# Reading a minibinder interface on a Yersinia bacteriophage protein

Our target is a bacteriophage protein from Yersinia.

Target sequence: MKIAVHTPFKLSLPGQQDIAFLVGTHTVTKDVAEHWFTLAHAEVIDGEIEQSNTDLQASILEMQKQIDDQVLELAARDHTILEMQKQIDELTKPKVKVNGKEQKPTDTSAVQD

Starting minibinder: SLREQLRRFYRGNFEYISRRYRAERREIDRLARMPGATPEIRAELRRVEREIAAQHATVRAQYEAAQ

Every structure and every effect on binding here is computed by a predictive model, and none is measured.

## The middle of the interface and the connecting loop

We begin with R20G, and predicted binding is about the same. On the binder's first helix, R20 lies against the target's L74 and forms a salt bridge with its D78. Glycine gives up the bridge and only grazes L74, which suggests that this charge pair is dispensable. The starting sequence remains our working design.

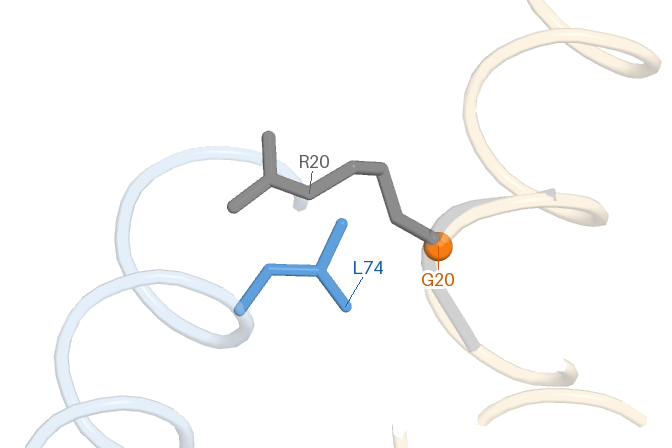
R20G near target L74, with the old side chain in gray, the new residue in orange and the target in blue. These views use one predicted model apiece and draw its polar contacts as dashes; the text counts only contacts that most of the models share.

I17N + E44W is predicted to bind far worse. Binder I17 brushes the target's I67, Q70, V71 and L74, while E44, on the binder's second helix, rests on target M84. The variant cannot be placed reliably, so we have no new contacts to read. A polar amide beside a mostly greasy patch could be responsible, as could the bulky tryptophan.

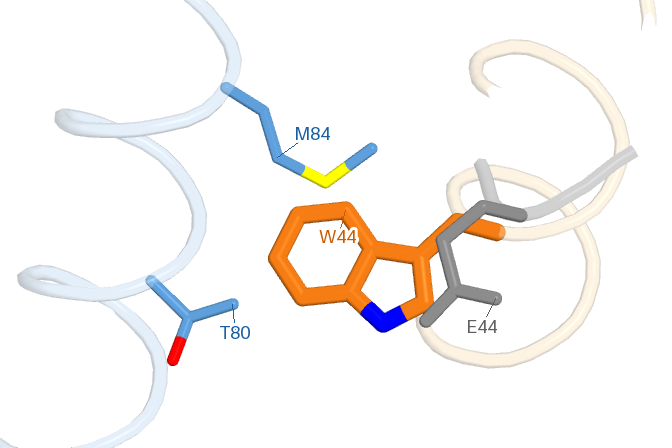
E44W overlaid on the earlier pose, beside target T80 and M84.

L31Y + G36H comes out behind in the prediction. Binder L31 sits against the target's Q85 and I88, and G36, in the loop between the binder's helices, makes a backbone hydrogen bond to target T92. Two added rings may crowd this end, but the modelled complex is too uncertain to tell us.

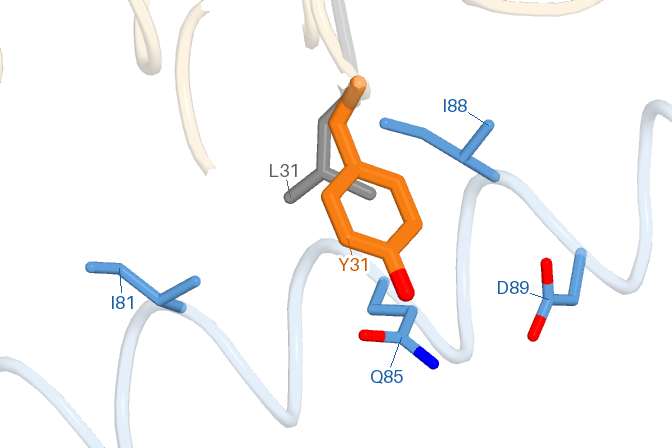
L31Y overlaid on the earlier pose, among target I81, Q85, I88 and D89.

With R20H + A37W, predicted binding hardly moves. Binder position 20 trades the target's L74 and D78 for Q70, and position 37 goes from skimming target I88 to lying on L56, far along the helix. Notice that a similar outcome can hide a different docking arrangement. We keep neither substitution.

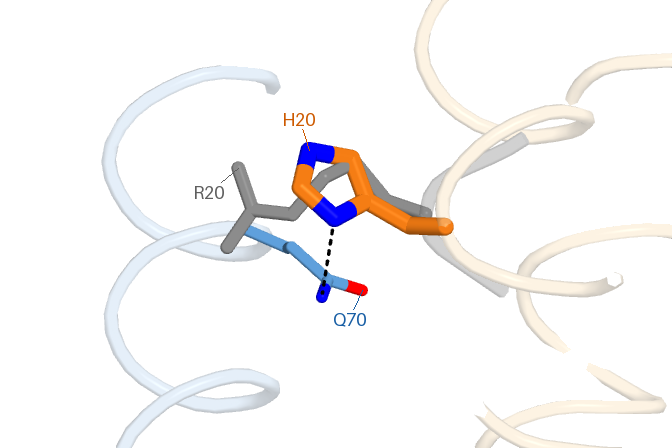
R20H beside target Q70, with the old binder superimposed on the new pose.

A23R + M34L comes out level in the prediction. Binder position 23 has no lasting target contact as either alanine or arginine. In the loop, leucine keeps methionine's contact with target I88 but not with T92. One hydrophobic side chain seems able to stand in for another, and the working design stays.

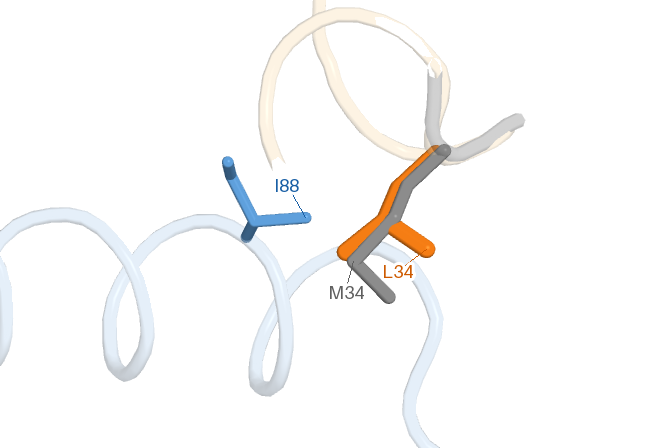
M34L beside target I88, shown in the new pose.

For Y16I + E44F, predicted binding is weaker. Binder Y16 has no stable target partner at this stage, E44 touches target M84, and the variant finds no convincing placement. An aromatic residue at 44 again accompanies a loss, though neither variant tests it alone.

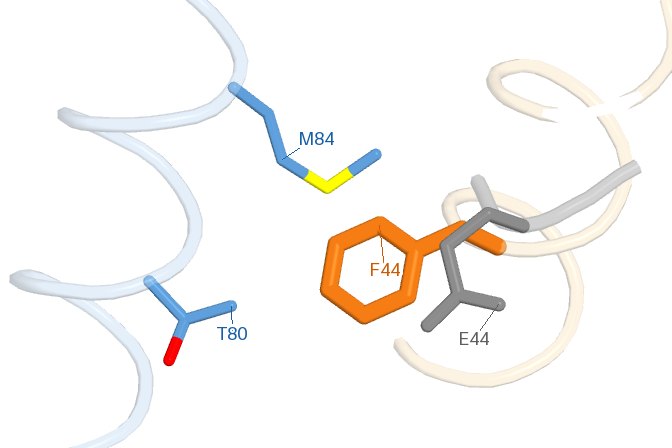
E44F overlaid on the earlier pose, near target T80 and M84.

I17E + R20L is predicted to bind worse. It introduces a charge where isoleucine neighbors the target's hydrophobic V71 and L74, and removes the salt bridge to its D78. Where the binder then sits is unclear. Since glycine is tolerated at 20, we might suspect the glutamate, but the pair cannot settle that.

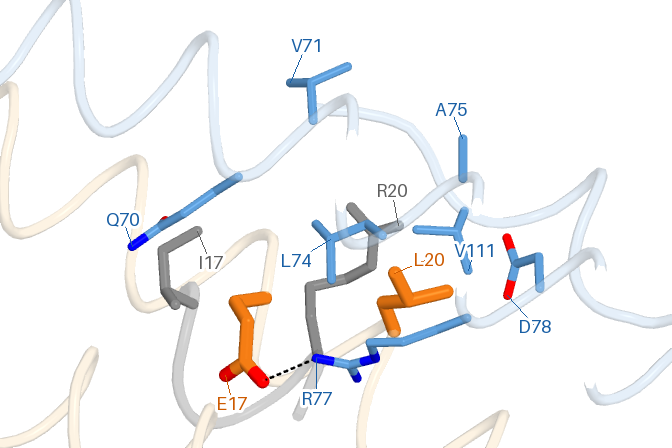
I17E + R20L, with target residues including Q70, V71, L74, R77 and D78.

## The two ends of the interface

L2Y + L31R falls far behind in the prediction. These binder leucines hold opposite ends, L2 on the target's N53 and L56, and L31 on its Q85 and I88. No dependable complex emerges without them. Both replacements of L31 accompany losses, hinting that leucine suits the site, but each comes with a second substitution.

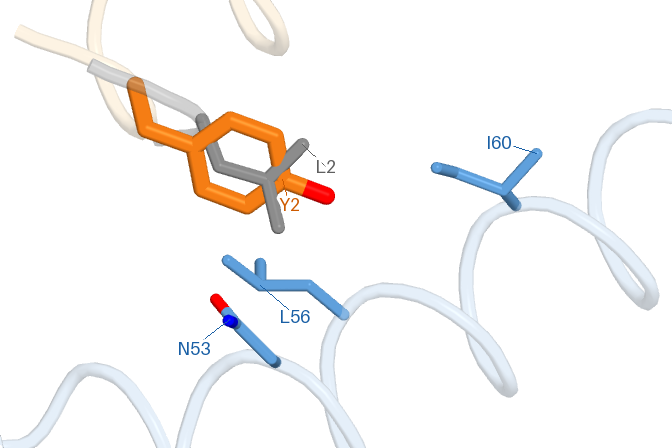
L2Y overlaid on the earlier pose, near target N53, L56 and I60.

A37L makes little difference to predicted binding. Leucine settles onto target I88, which alanine scarcely reaches, and binder I41 picks up target L91. Meanwhile, the backbone hydrogen bond from binder G36 to target T92 disappears. The gains and the loss may cancel, and we stay with the starting sequence.

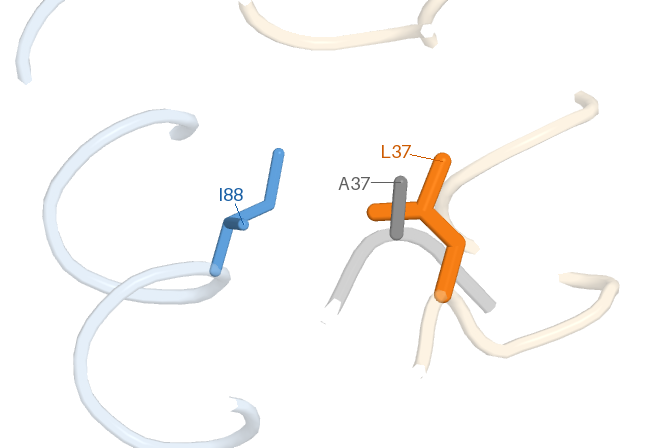
A37L beside target I88, shown in the new pose.

F9M + Y10I is predicted to bind far better and becomes the working design. Where binder F9 meets only the target's Q64, methionine also reaches its I60, M63 and I67. Position 10 stays on target M63, and the binder's L2 and Q5 both gain target I60. A flexible side chain plausibly follows this hydrophobic stripe better than a rigid ring, although the smaller residue at 10 may matter too.

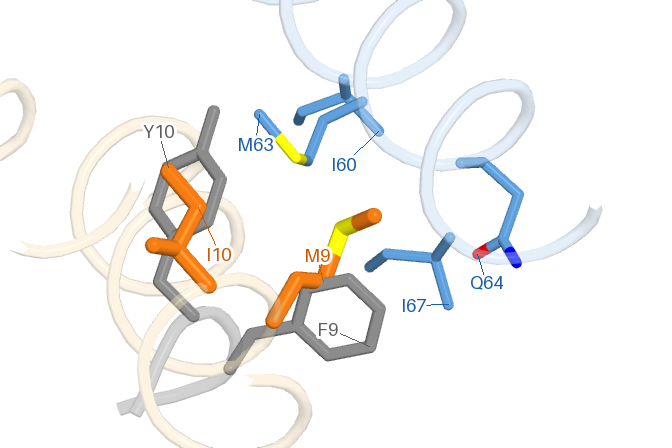
F9M + Y10I in the new pose, with target I60, M63, Q64 and I67.

Against this new working design, L2V + E44K weakens predicted binding. The shorter valine keeps the target's L56 and I60 but loses N53, while lysine still lies on target M84. The hydrogen bond from binder R30 to target Q85 also goes. Either the reduced reach or the charge reversal could account for the result.

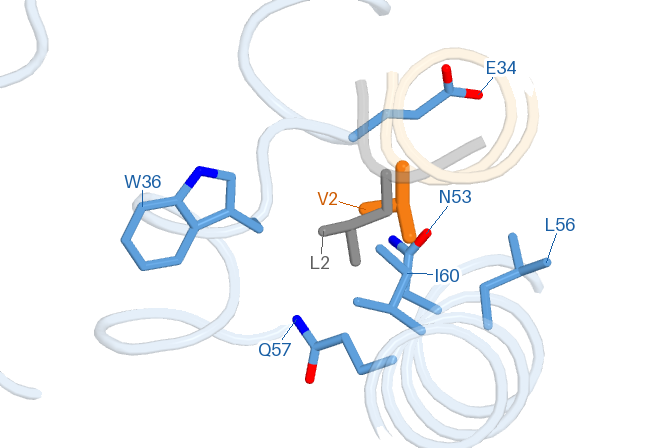
L2V in the new pose, with target residues including N53, L56, Q57 and I60.

M34R leaves predicted binding essentially unchanged. Arginine keeps the contact with target I88 and adds a salt bridge to its D89, but elsewhere binder M9 loses target I67. A charge pair must pay for displacing water, which may be why it brings no net benefit. We keep methionine.

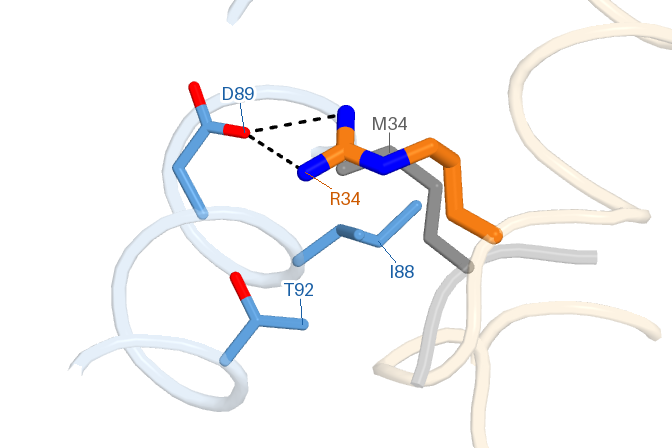
M34R with target I88, D89 and T92.

## The patch around target D78 and the nearby binder loop

With S1H + E24W, predicted binding is much weaker. Binder position 1 makes no consistent contact before or after. Binder E24 forms a salt bridge with target R77 and touches I81, but sits near the like charge of D78. Tryptophan contacts all three and hydrogen bonds to D78, yet the binder's M9, I28 and R30 lose target I67, I81 and Q85, respectively. Its bulk may disturb the fit along the helix, though we cannot exclude an effect of S1H.

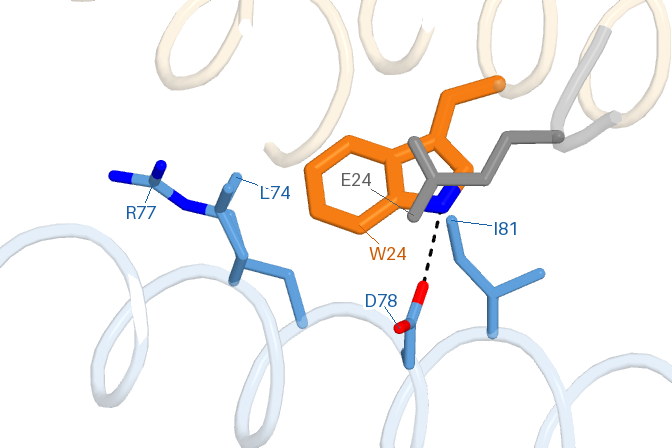
E24W with target L74, R77, D78 and I81.

E24Y comes out ahead in the prediction, and we carry it forward. Tyrosine gives up the salt bridge but lies against the target's L74, R77 and I81, with hydrogen bonds to D78 and the backbone of L74. It probably helps by replacing a repulsion with hydrogen bonds and broader packing, using a ring small enough to fit.

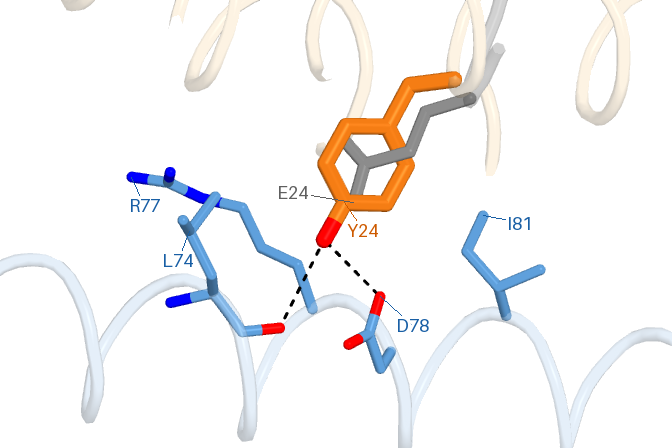
E24Y with target L74, R77, D78 and I81.

Y24H is predicted to bind worse. Histidine retains the hydrogen bond to target D78 and the contact with I81, but no longer engages L74 or R77. So bonding to D78 seems insufficient to explain tyrosine's advantage, and its longer reach likely matters.

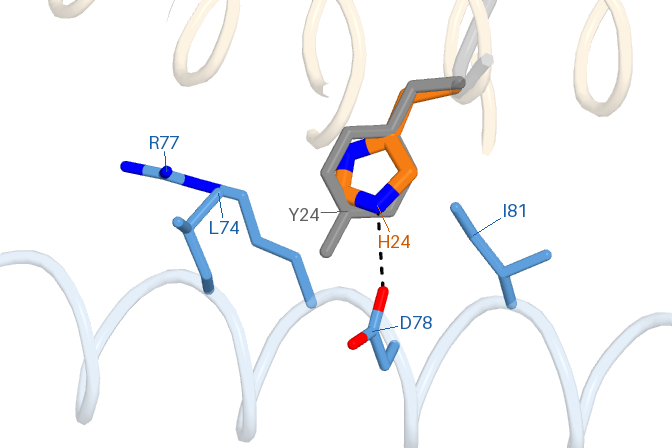
Y24H with target L74, R77, D78 and I81.

G36A is on a par with the working design in the prediction. The loop glycine lightly brushes the target's I88, L91 and T92. Alanine makes firmer contact with L91, but binder P35 loses target T92 and binder A37 loses target I88. This looks like an even trade, and glycine stays.

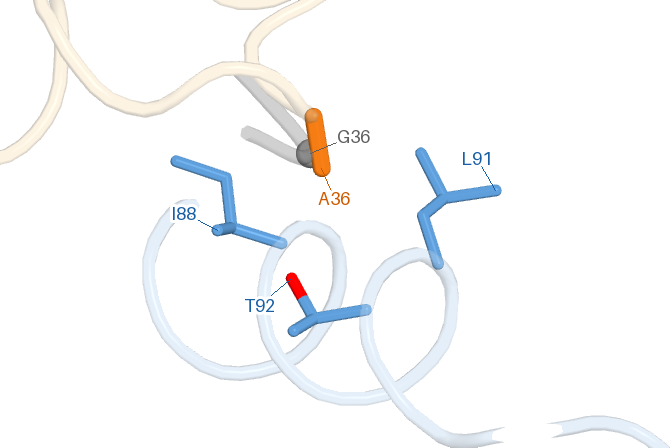
G36A with target I88, L91 and T92.

## The whole interface

The best design overall carries F9M + Y10I + E24Y and is predicted to bind far better than the start, with a confidently modelled interface.

Its sequence is: SLREQLRRMIRGNFEYISRRYRAYRREIDRLARMPGATPEIRAELRRVEREIAAQHATVRAQYEAAQ

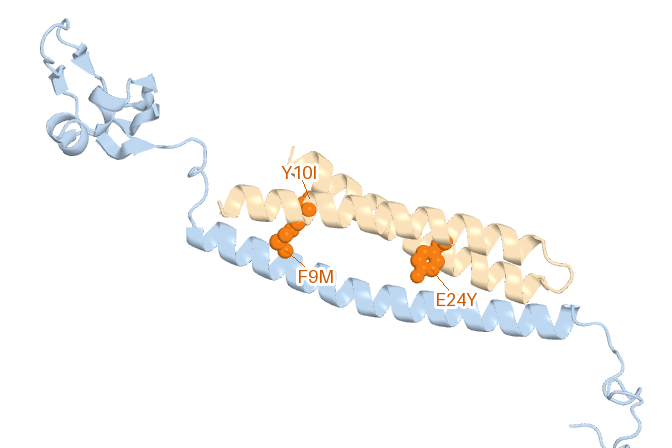
The final complex, with the target in pale blue, the binder in pale orange and the substituted side chains as orange spheres.

So what does this target want? The predictions favor a binder that follows the hydrophobic stripe on the target's helix, from L56 to I88. At one end, that means binder leucines at 2 and 6, with flexible M9 and compact I10 taken as a pair. In the middle, it means tyrosine at 24, combining packing with hydrogen bonds. Further along, the binder's aliphatic I28, L31, I41 and L45 cover the target's I81, M84 and I88.

The predictions are largely indifferent to salt bridges from binder positions 20 and 34, and to extra packing from the loop. They disfavor histidine in place of tyrosine at 24. On the less certain evidence of paired substitutions, they also argue against tryptophan at 24, polar residues at 17, aromatics or lysine at 44, and replacing the leucines at 2 and 31.